User: How does this starting nanobody sit on its target, a nucleotidyltransferase domain-containing protein from Bacteroidales?

Target: MRHQQVINQIRQLLKRVVPEAEVILYGSQARGDAQNESDIDLLILINDKVLTPEYEHTIIRALYELEVASGVIISPIIMSHQQWNNRPFHTPFSINIMNEGVIL

Nanobody: QVQLQESGGGLVAAGGSLRLSCAASGNTFGISFMGWYRQAPGKERELVASIGELGVTNYADSVKGRFTISRDNAKNTVYLAMASLKPEDTAVYYCAARRFRPRGGYAGDESFWDYWGQGTQVTVSS

Here is the predicted structure of the unmutated complex.
């Protein structure tokens, strides 16, 4: 699985630069049915107290370096734990994460 | 507005080692990536290695395990340690640099890079 190396790099780099973030892999990479051209889909949950524009920029900058180095598209969704927990309806997105999400 | 100066090239026997350096000068604020390309006679220029400001690296398959890229962000200098050199590594080696932009690209694409050095010759004798 070629994208596994990039997923490992995501884990290592984000742990170093944004250790407070909870990083969840979902989508085809988490299911194990990804094609070679598939994106790496990430949900990134951050403590409400540390979620600032600067913190988000740090995450985006780190993922940008990995995209440039690997040529693999990384598609993050960044929100606070409060934002995630306060969603009023179960959507297909929420259900997919609950069923298949992999904590990195 | 950014000048890149390579050094460390030369003639070396097969199996030998060289260390290339490239210093960036001028308006170097915001340089996000540095890298090395090479062009052998009669071939297209190809990416050898790249390194981001956060230390994320990429290597061509042909040099993995033999070459190591590193970077000193304070000096705006990138290095290429080349070991176990082969005659097919003979080429002009070019330093390249990219200023940060939010929209991406791929380091293997020549259009990704904003600045280029003049090149340094590496010749590996058999």
């Amino acid at each position: 699985m070629r994208h596994q190396q990039v997923i490992n790099q995501i884990r290592q780099l984000l742990k170093r630069v944004v250790p407070e973030a909870e990083v969840i892999l979902y989508g085809s990479q988490a299911r194990g049915d990804a094609q070679n051209e598939s994106d790496i889909d990430l949900l990134i949950l951050i403590n409400d107290k540390v979620l600032t524009p600067e913190y988000e920029h740090t995450i985006i900058r780190a993922l940008y370096e990995l995209e440039v180095a690997s040529g693999v598209i990384i598609s993050p969704i960044i929100m606070s734990h409060q934002q995630w927990n306060n969603r009023p309806f179960h959507t297909p997105f929420s259900i997919n994460i609950m069923n298949e999400g992999v904590i990195l | 507005q950014v000048q890149l100066q390579e050094s460390g090239g030369g003639l070396v026997a097969a199996g030998g080692s060289l260390r290339l350096s490239c210093a960036a000068s001028g308006n170097t604020f915001g340089i996000s990536f540095m890298g090395w390309y090479r062009q052998a006679p009669g071939k297209e220029r190809e990416l050898v290695a790249s390194i981001g400001e956060l230390g994320v690296t990429n290597y061509a398959d042909s040099v993995k395990g033999r070459f190591t890229i590193s970077r000193d962000n304070a000096k705006n200098t990138v290095y290429l340690a080349m070991a176990s050199l082969k005659p097919e590594d003979t080429a002009v080696y070019y330093c390249a640099a990219r200023r940060f932009r939010p929209r991406g690209g791929y380091a293997g694409d020549e259009s990704f890079w904003d600045y280029w050095g003049q090149g340094t010759q590496v010749t590996v004798s058999s």

Expert: Its three CDR loops gather around the target helix bearing R61, Y64, E65 and V68. Numbering each chain sequentially, the binder's F33 and F100 cover Y64, E53 forms a salt bridge with R61, and L54 and V56 lie against E65. Binder Y106 rests on target S70 and G71, just past the helix. Every structure and outcome here comes from a prediction model, with nothing measured in a lab.

User: Is binding preserved with S32F and R103G?

Expert: Preserved and improved, the model predicts. In CDR1, S32 only grazes target R61, whereas F32 lies across R61, Y64 and E65. In CDR3, G103 gains a backbone hydrogen bond to target Y64, perhaps through glycine's flexibility. Either edit could be responsible, and both carry forward as the current lead.

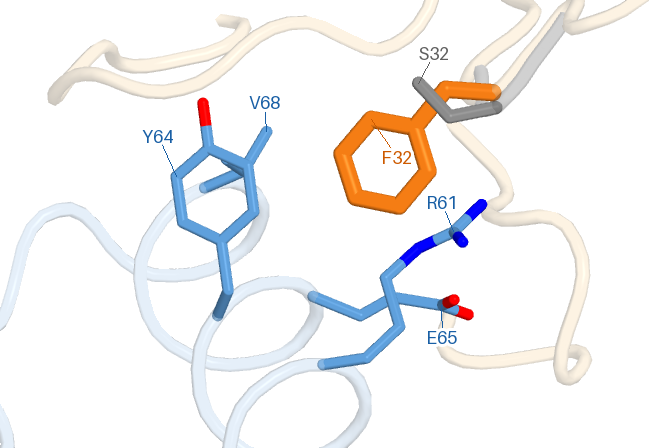
S32F beside target R61, Y64, E65 and V68, with the old side chain gray, the new one orange and the target blue. Dashes in these pictures mark polar contacts in a single prediction; the text follows the consensus of the predictions, so the two can differ.

User: Are F33I and R101K likely to hurt the interaction?

Expert: No, they should help, and both join the current lead. Binder F33 covers target E65, V68 and A69, while I33 just brushes V68. K101 keeps the backbone bond to target Y64, and binder R98 gains a hydrogen bond to it. A smaller residue 33 may let its neighbors settle.

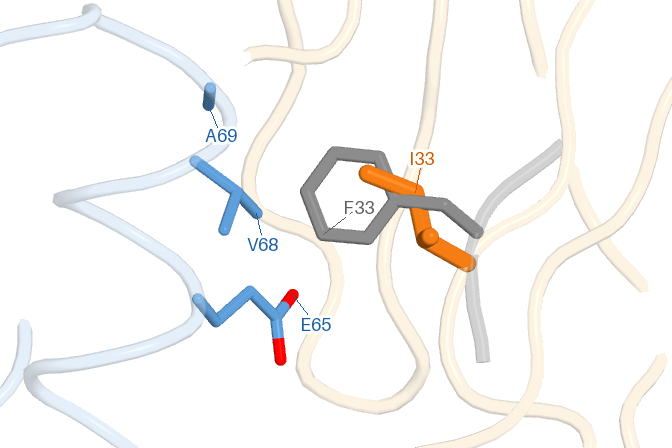
F33I near target E65, V68 and A69.

User: I'm worried V56I with Y106R might wreck binding. Should I be?

Expert: Yes, binding is predicted to worsen, so neither stays. In CDR2, I56 keeps valine's contacts with target L13, E65 and L66. R106 hydrogen-bonds to the target's G71 backbone but gives up tyrosine's packing on A69 through G71, and binder A107 loses its backbone bond to V68. CDR3 seems to loosen.

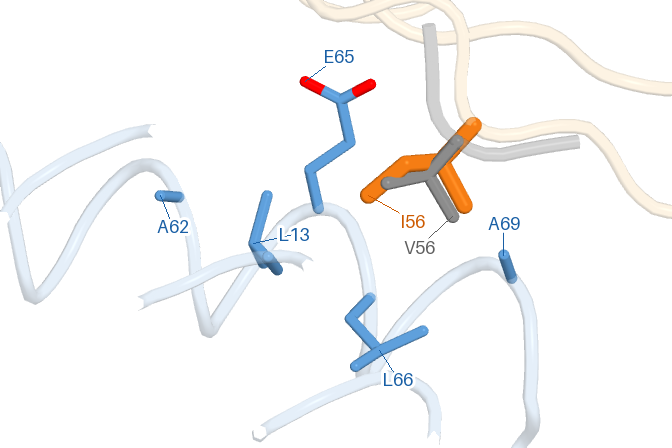
V56I among target L13, E65 and L66.

User: Do F32Y and Y106L leave affinity intact?

Expert: No, predicted affinity drops sharply. Y32 keeps its packing and adds hydrogen bonds to target E65 and the R61 backbone. But L106 hardly reaches the target, and binder G55, K101 and G103 lose backbone bonds. The new bonds apparently cannot compensate.

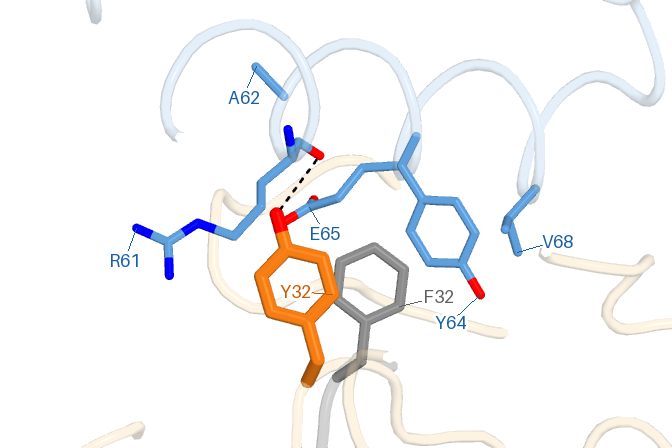
F32Y beside target R61, Y64 and E65.

User: Is F32N with A107Y an improvement over the current lead?

Expert: No, it's a large predicted step backward, with no reliable placement on the target. N32 removes a ring from target R61, Y64 and E65, and Y107 adds bulk where the binder's backbone meets V68. Crowding is possible but unconfirmed.

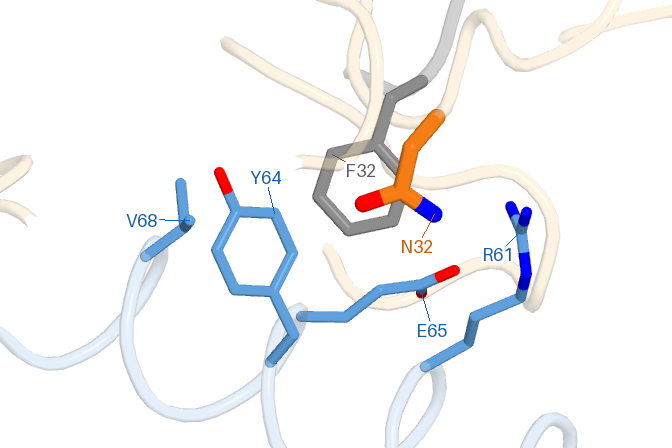
F32N near target R61, Y64 and E65.

User: Suppose L54W and G105L go in. What happens to binding?

Expert: Predicted binding decreases. W54 extends leucine's packing to target L13, R16, V17 and T58, and L105 reaches Y64, where glycine only skims E67 and V68. Yet binder G55, N58 and K101 lose hydrogen bonds, suggesting that the bulk shifts the loops.

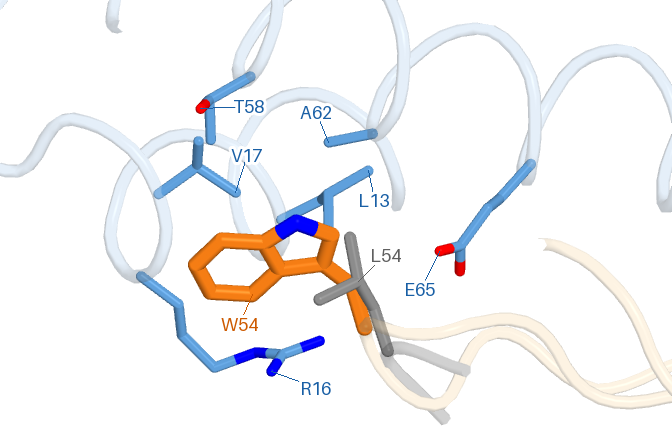
L54W among target L13, R16, V17 and T58.

User: Is binding preserved with R98H and F100H?

Expert: Yes, essentially preserved in the prediction, so the current lead stands. H98 still hydrogen-bonds to target Y64, and H100 packs on Y64 while letting go of R61. Histidine seems able to cover the main job at both CDR3 positions.

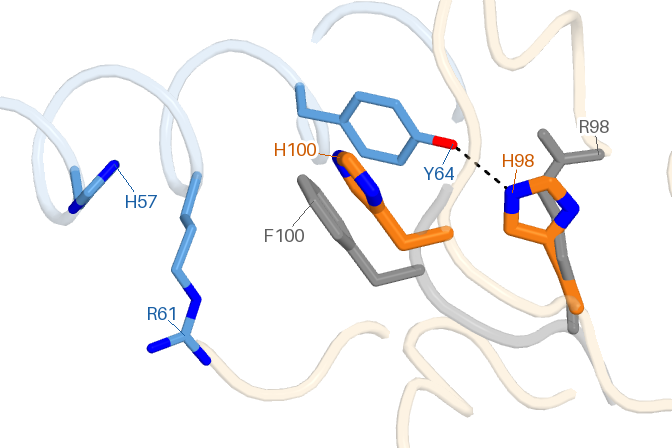
F100H and R98H near target H57, R61 and Y64.

User: Would V56I with R98Q hurt the interaction?

Expert: Yes, it likely does. Q98 keeps the hydrogen bond to target Y64, and I56 packs as valine does. However, binder residues 55 and 56 lose backbone bonds to E65, and L54 loses its bond to R16. CDR2 may be slightly displaced.

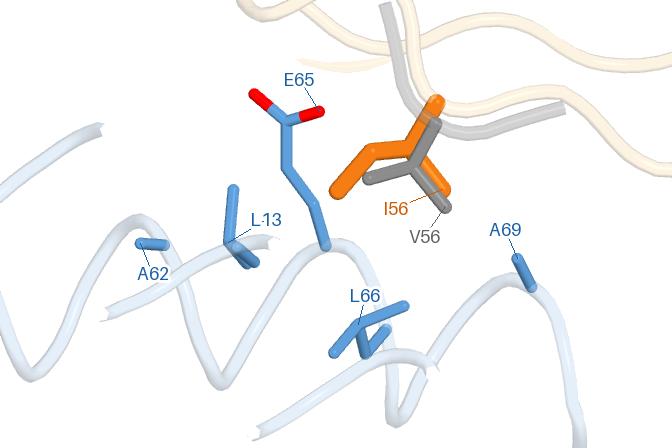
V56I beside target L13, E65 and L66.

User: Should I worry about F32S with V56I?

Expert: No, the pair seems to leave predicted binding alone, and the current lead stays. S32 trades broad packing for a hydrogen bond and contact with target Y64, which binder I33 also reaches. I56 again loses its backbone bond to E65, so that loss alone need not be costly.

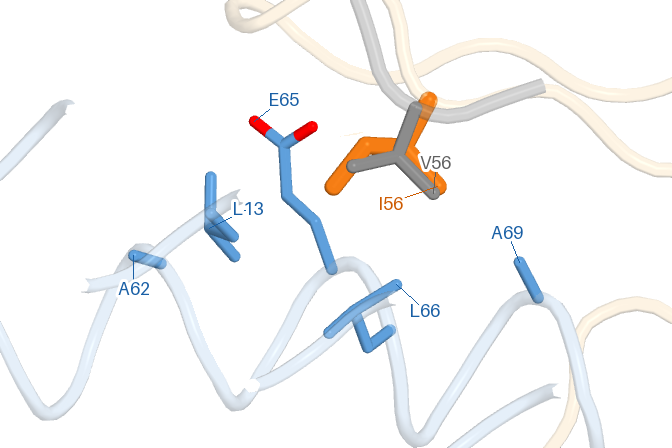
V56I next to target L13, E65 and L66.

User: Is affinity intact with F32D and F100A?

Expert: Yes, computed affinity is about level, leaving the current lead in place. Both binder rings lose their packing on target R61 and Y64: D32 just skims Y64, and A100 makes no lasting contact. The contacts don't explain this tolerance.

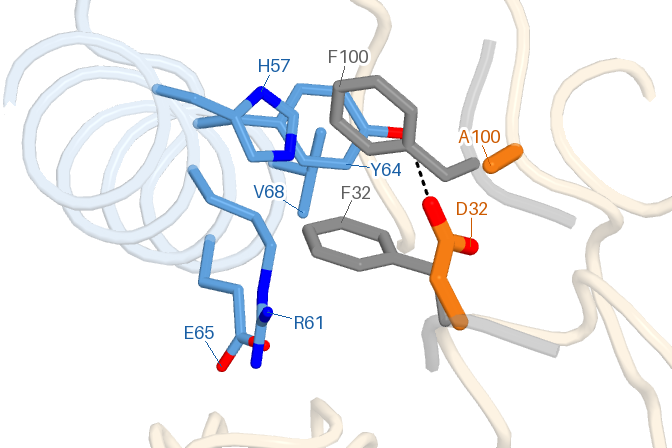
F32D and F100A near target R61, Y64 and E65.

User: Do E53D and F112Y improve on the current lead?

Expert: No, they're a predicted step backward. D53 keeps the salt bridge to target R61, but loses the backbone bond to E65 and sits near its negative charge. Y112 packs on V68 as before, while binder R98 loses its bond to Y64. The shorter acid may fit less well, though either edit could be the cause.

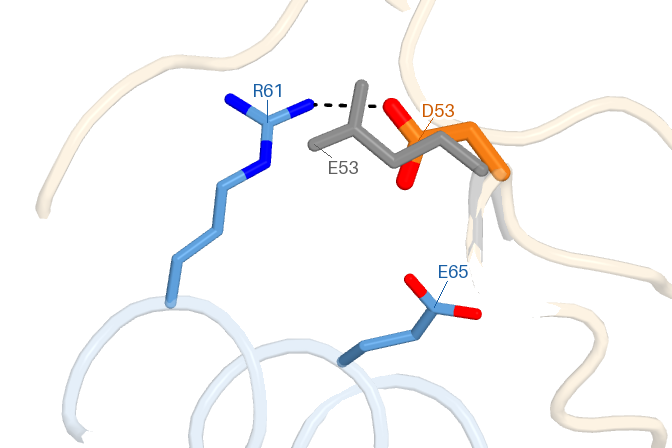
E53D beside target R61 and E65.

User: What happens to binding with F32M and Y106N?

Expert: It is expected to decrease. M32 matches phenylalanine's contacts with target R61, Y64 and E65, but the small, polar N106 only brushes V68 and G71. Losing tyrosine's broad surface is a plausible cause.

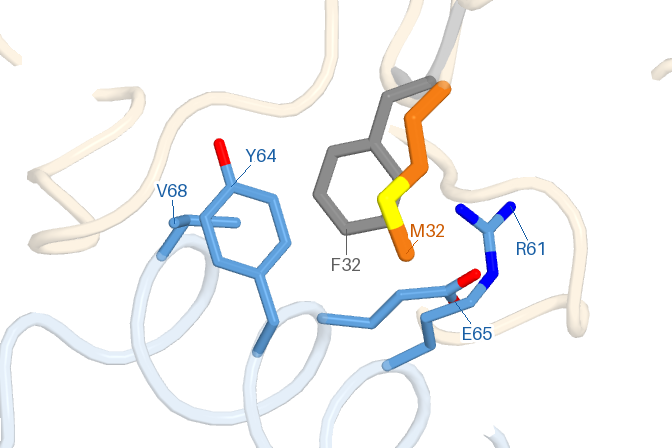
F32M against target R61, Y64 and E65.

User: Does binding survive L54P and F100W?

Expert: No, it's greatly reduced in the prediction, and no dependable pose emerges. Binder L54 bonds to target R16 and E65 through its backbone, and proline has no amide hydrogen to donate. W100 might also crowd R61 and Y64.

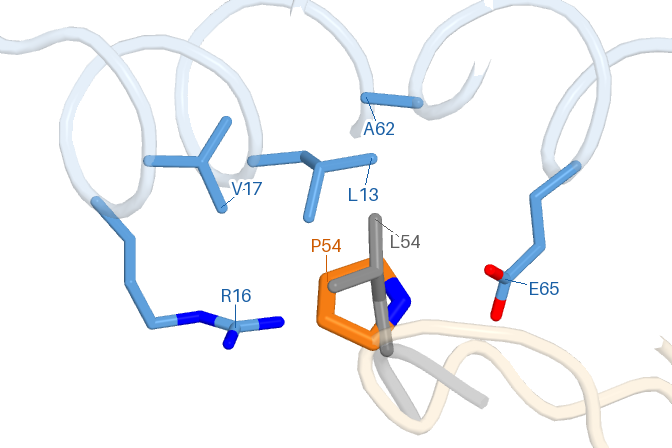
L54P laid onto the earlier design's pose, near target R16, A62 and E65.

User: Are R99I and F100Y likely to hurt?

Expert: No, they should help, and both enter the current lead. Y100 packs on target R61 and Y64 as phenylalanine does, and neither R99 nor I99 makes steady contact. Binder I33 settles onto V68, though E53 nears the like charge of E65. These contacts leave the gain largely unexplained.

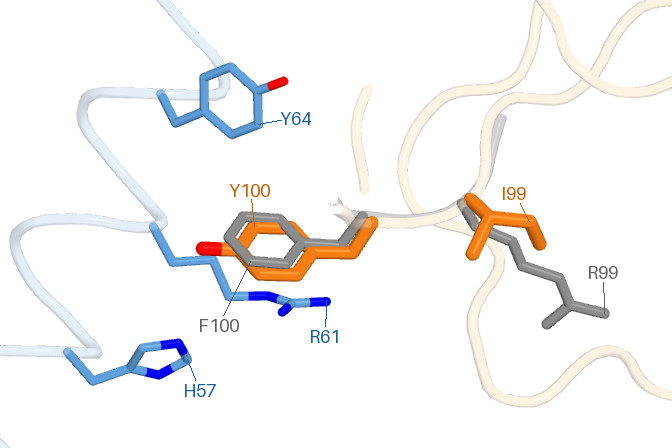
F100Y and R99I near target H57, R61 and Y64.

User: Should I fear for binding with G55N and Y100I?

Expert: Yes, it's predicted to worsen. I100 still packs on target R61 and Y64, but N55 loses glycine's backbone bond to E65, and binder K101 loses its bond to Y64. Glycine may suit this CDR2 turn, although other designs lose the same bonds at no predicted cost.

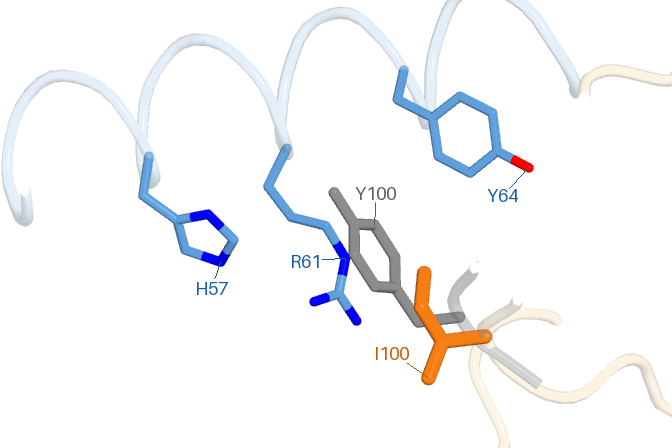
Y100I beside target H57, R61 and Y64.

User: Do G52L and G103N keep affinity intact?

Expert: No, modelled affinity drops steeply, and the binder finds no convincing position. Binder G52 grazes target E65, and G103 bonds to Y64 through its backbone. Side chains here may crowd the helix or strain the loops.

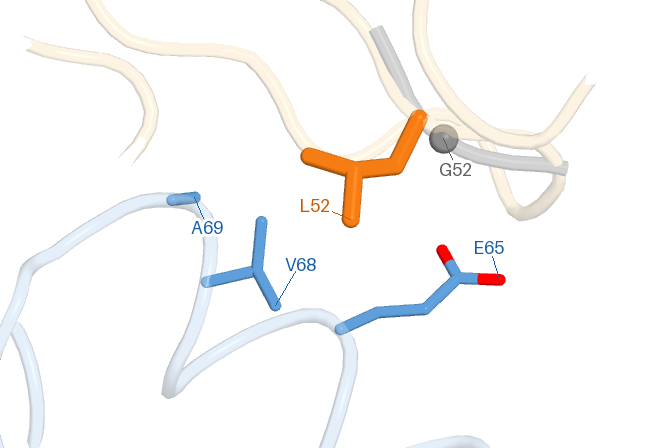
G52L near target E65, V68 and A69.

User: Is Y100R with Y106V an improvement?

Expert: No, it's a large predicted setback, without a trustworthy pose. R100 would bring positive charge toward target R61, and V106 is probably too short to replace tyrosine across A69, S70 and G71.

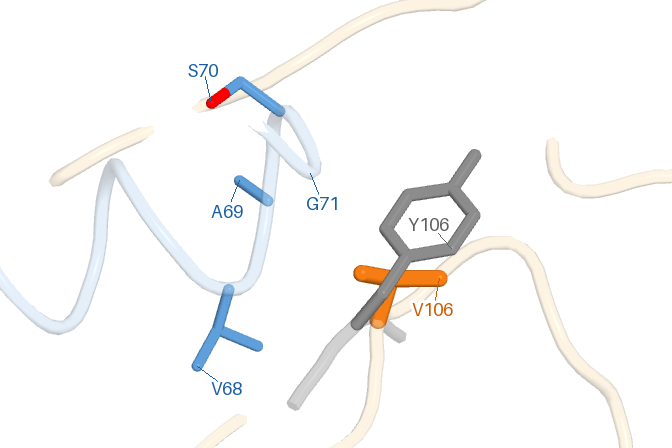
Y106V near target A69, S70 and G71.

User: Say Y106W and A107M go in. What does binding do?

Expert: Predicted binding decreases greatly. M107 keeps the backbone bond to target V68 and adds packing on V68 and A69, but W106 holds only G71. Binder F32 leaves R61, and E53 loses its backbone bond to E65, so the extra bulk may tilt the nanobody.

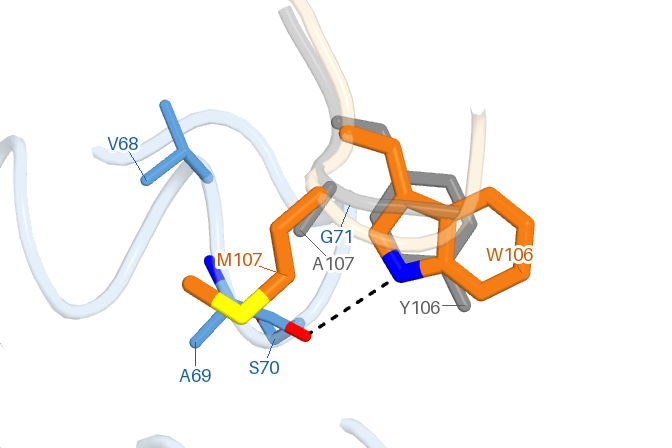
Y106W and A107M beside target V68 through G71.

User: Is binding preserved with R98W and Y106E?

Expert: No, it's predicted to fall sharply, with no credible pose. W98 puts a bulky ring where arginine bonds to target Y64, and E106 puts a charge where tyrosine covers A69 through G71. Either could disrupt the fit.

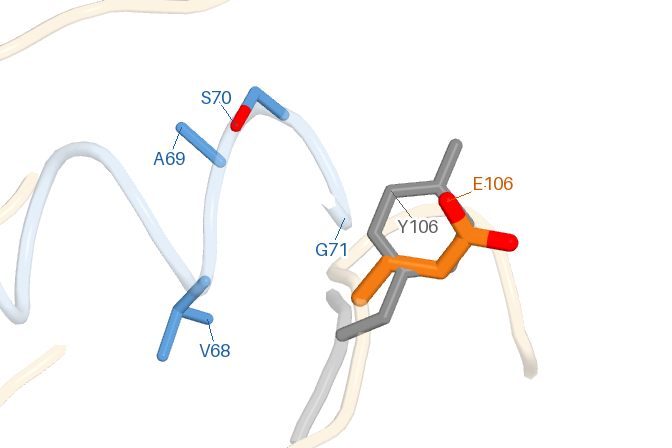
Y106E near target A69, S70 and G71.

User: Which design is best overall?

Expert: The current lead, carrying S32F, F33I, R99I, F100Y, R101K and R103G. Its predicted binding is far better than the start's, with moderate confidence in the interface.

Final sequence: QVQLQESGGGLVAAGGSLRLSCAASGNTFGIFIMGWYRQAPGKERELVASIGELGVTNYADSVKGRFTISRDNAKNTVYLAMASLKPEDTAVYYCAARIYKPGGGYAGDESFWDYWGQGTQVTVSS

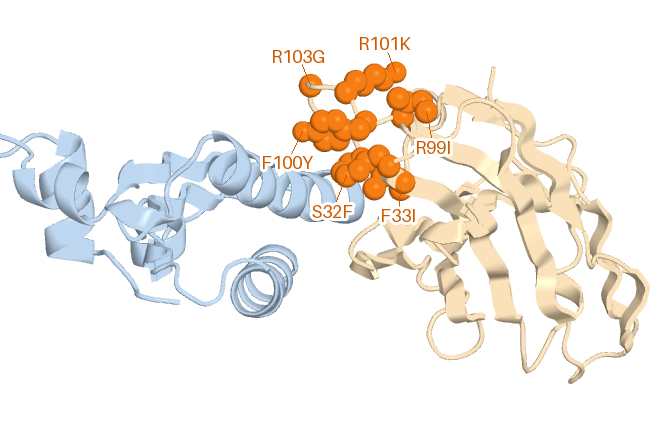
The whole final complex, with the target pale blue, the binder pale orange and side chains that differ from the start as orange spheres.

User: What does this target want from a binder?

Expert: The predictions favor a close fit along the target helix from R61 to A69, though paired edits make each position's role an inference. Around target Y64, they favor a hydrogen-bonding side chain at binder 98 and backbone bonds from K101 and G103. F32 and Y100 cover R61 and Y64, but smaller residues can be tolerated at both.

In CDR2, they favor E53 pairing with target R61, the modest hydrophobic L54 and V56 near L13 and E65, glycines at 52 and 55, and N58 bonding to the A69 backbone. Binder I33, A107 and F112 hold target V68. Y106 caps A69 through G71, and every design replacing it fares worse.

The predictions argue against proline at binder 54, bulk at 52, 54 or 107, and tryptophan or arginine at 100. Added contacts seem to offer little when the loops lose their fit against the helix.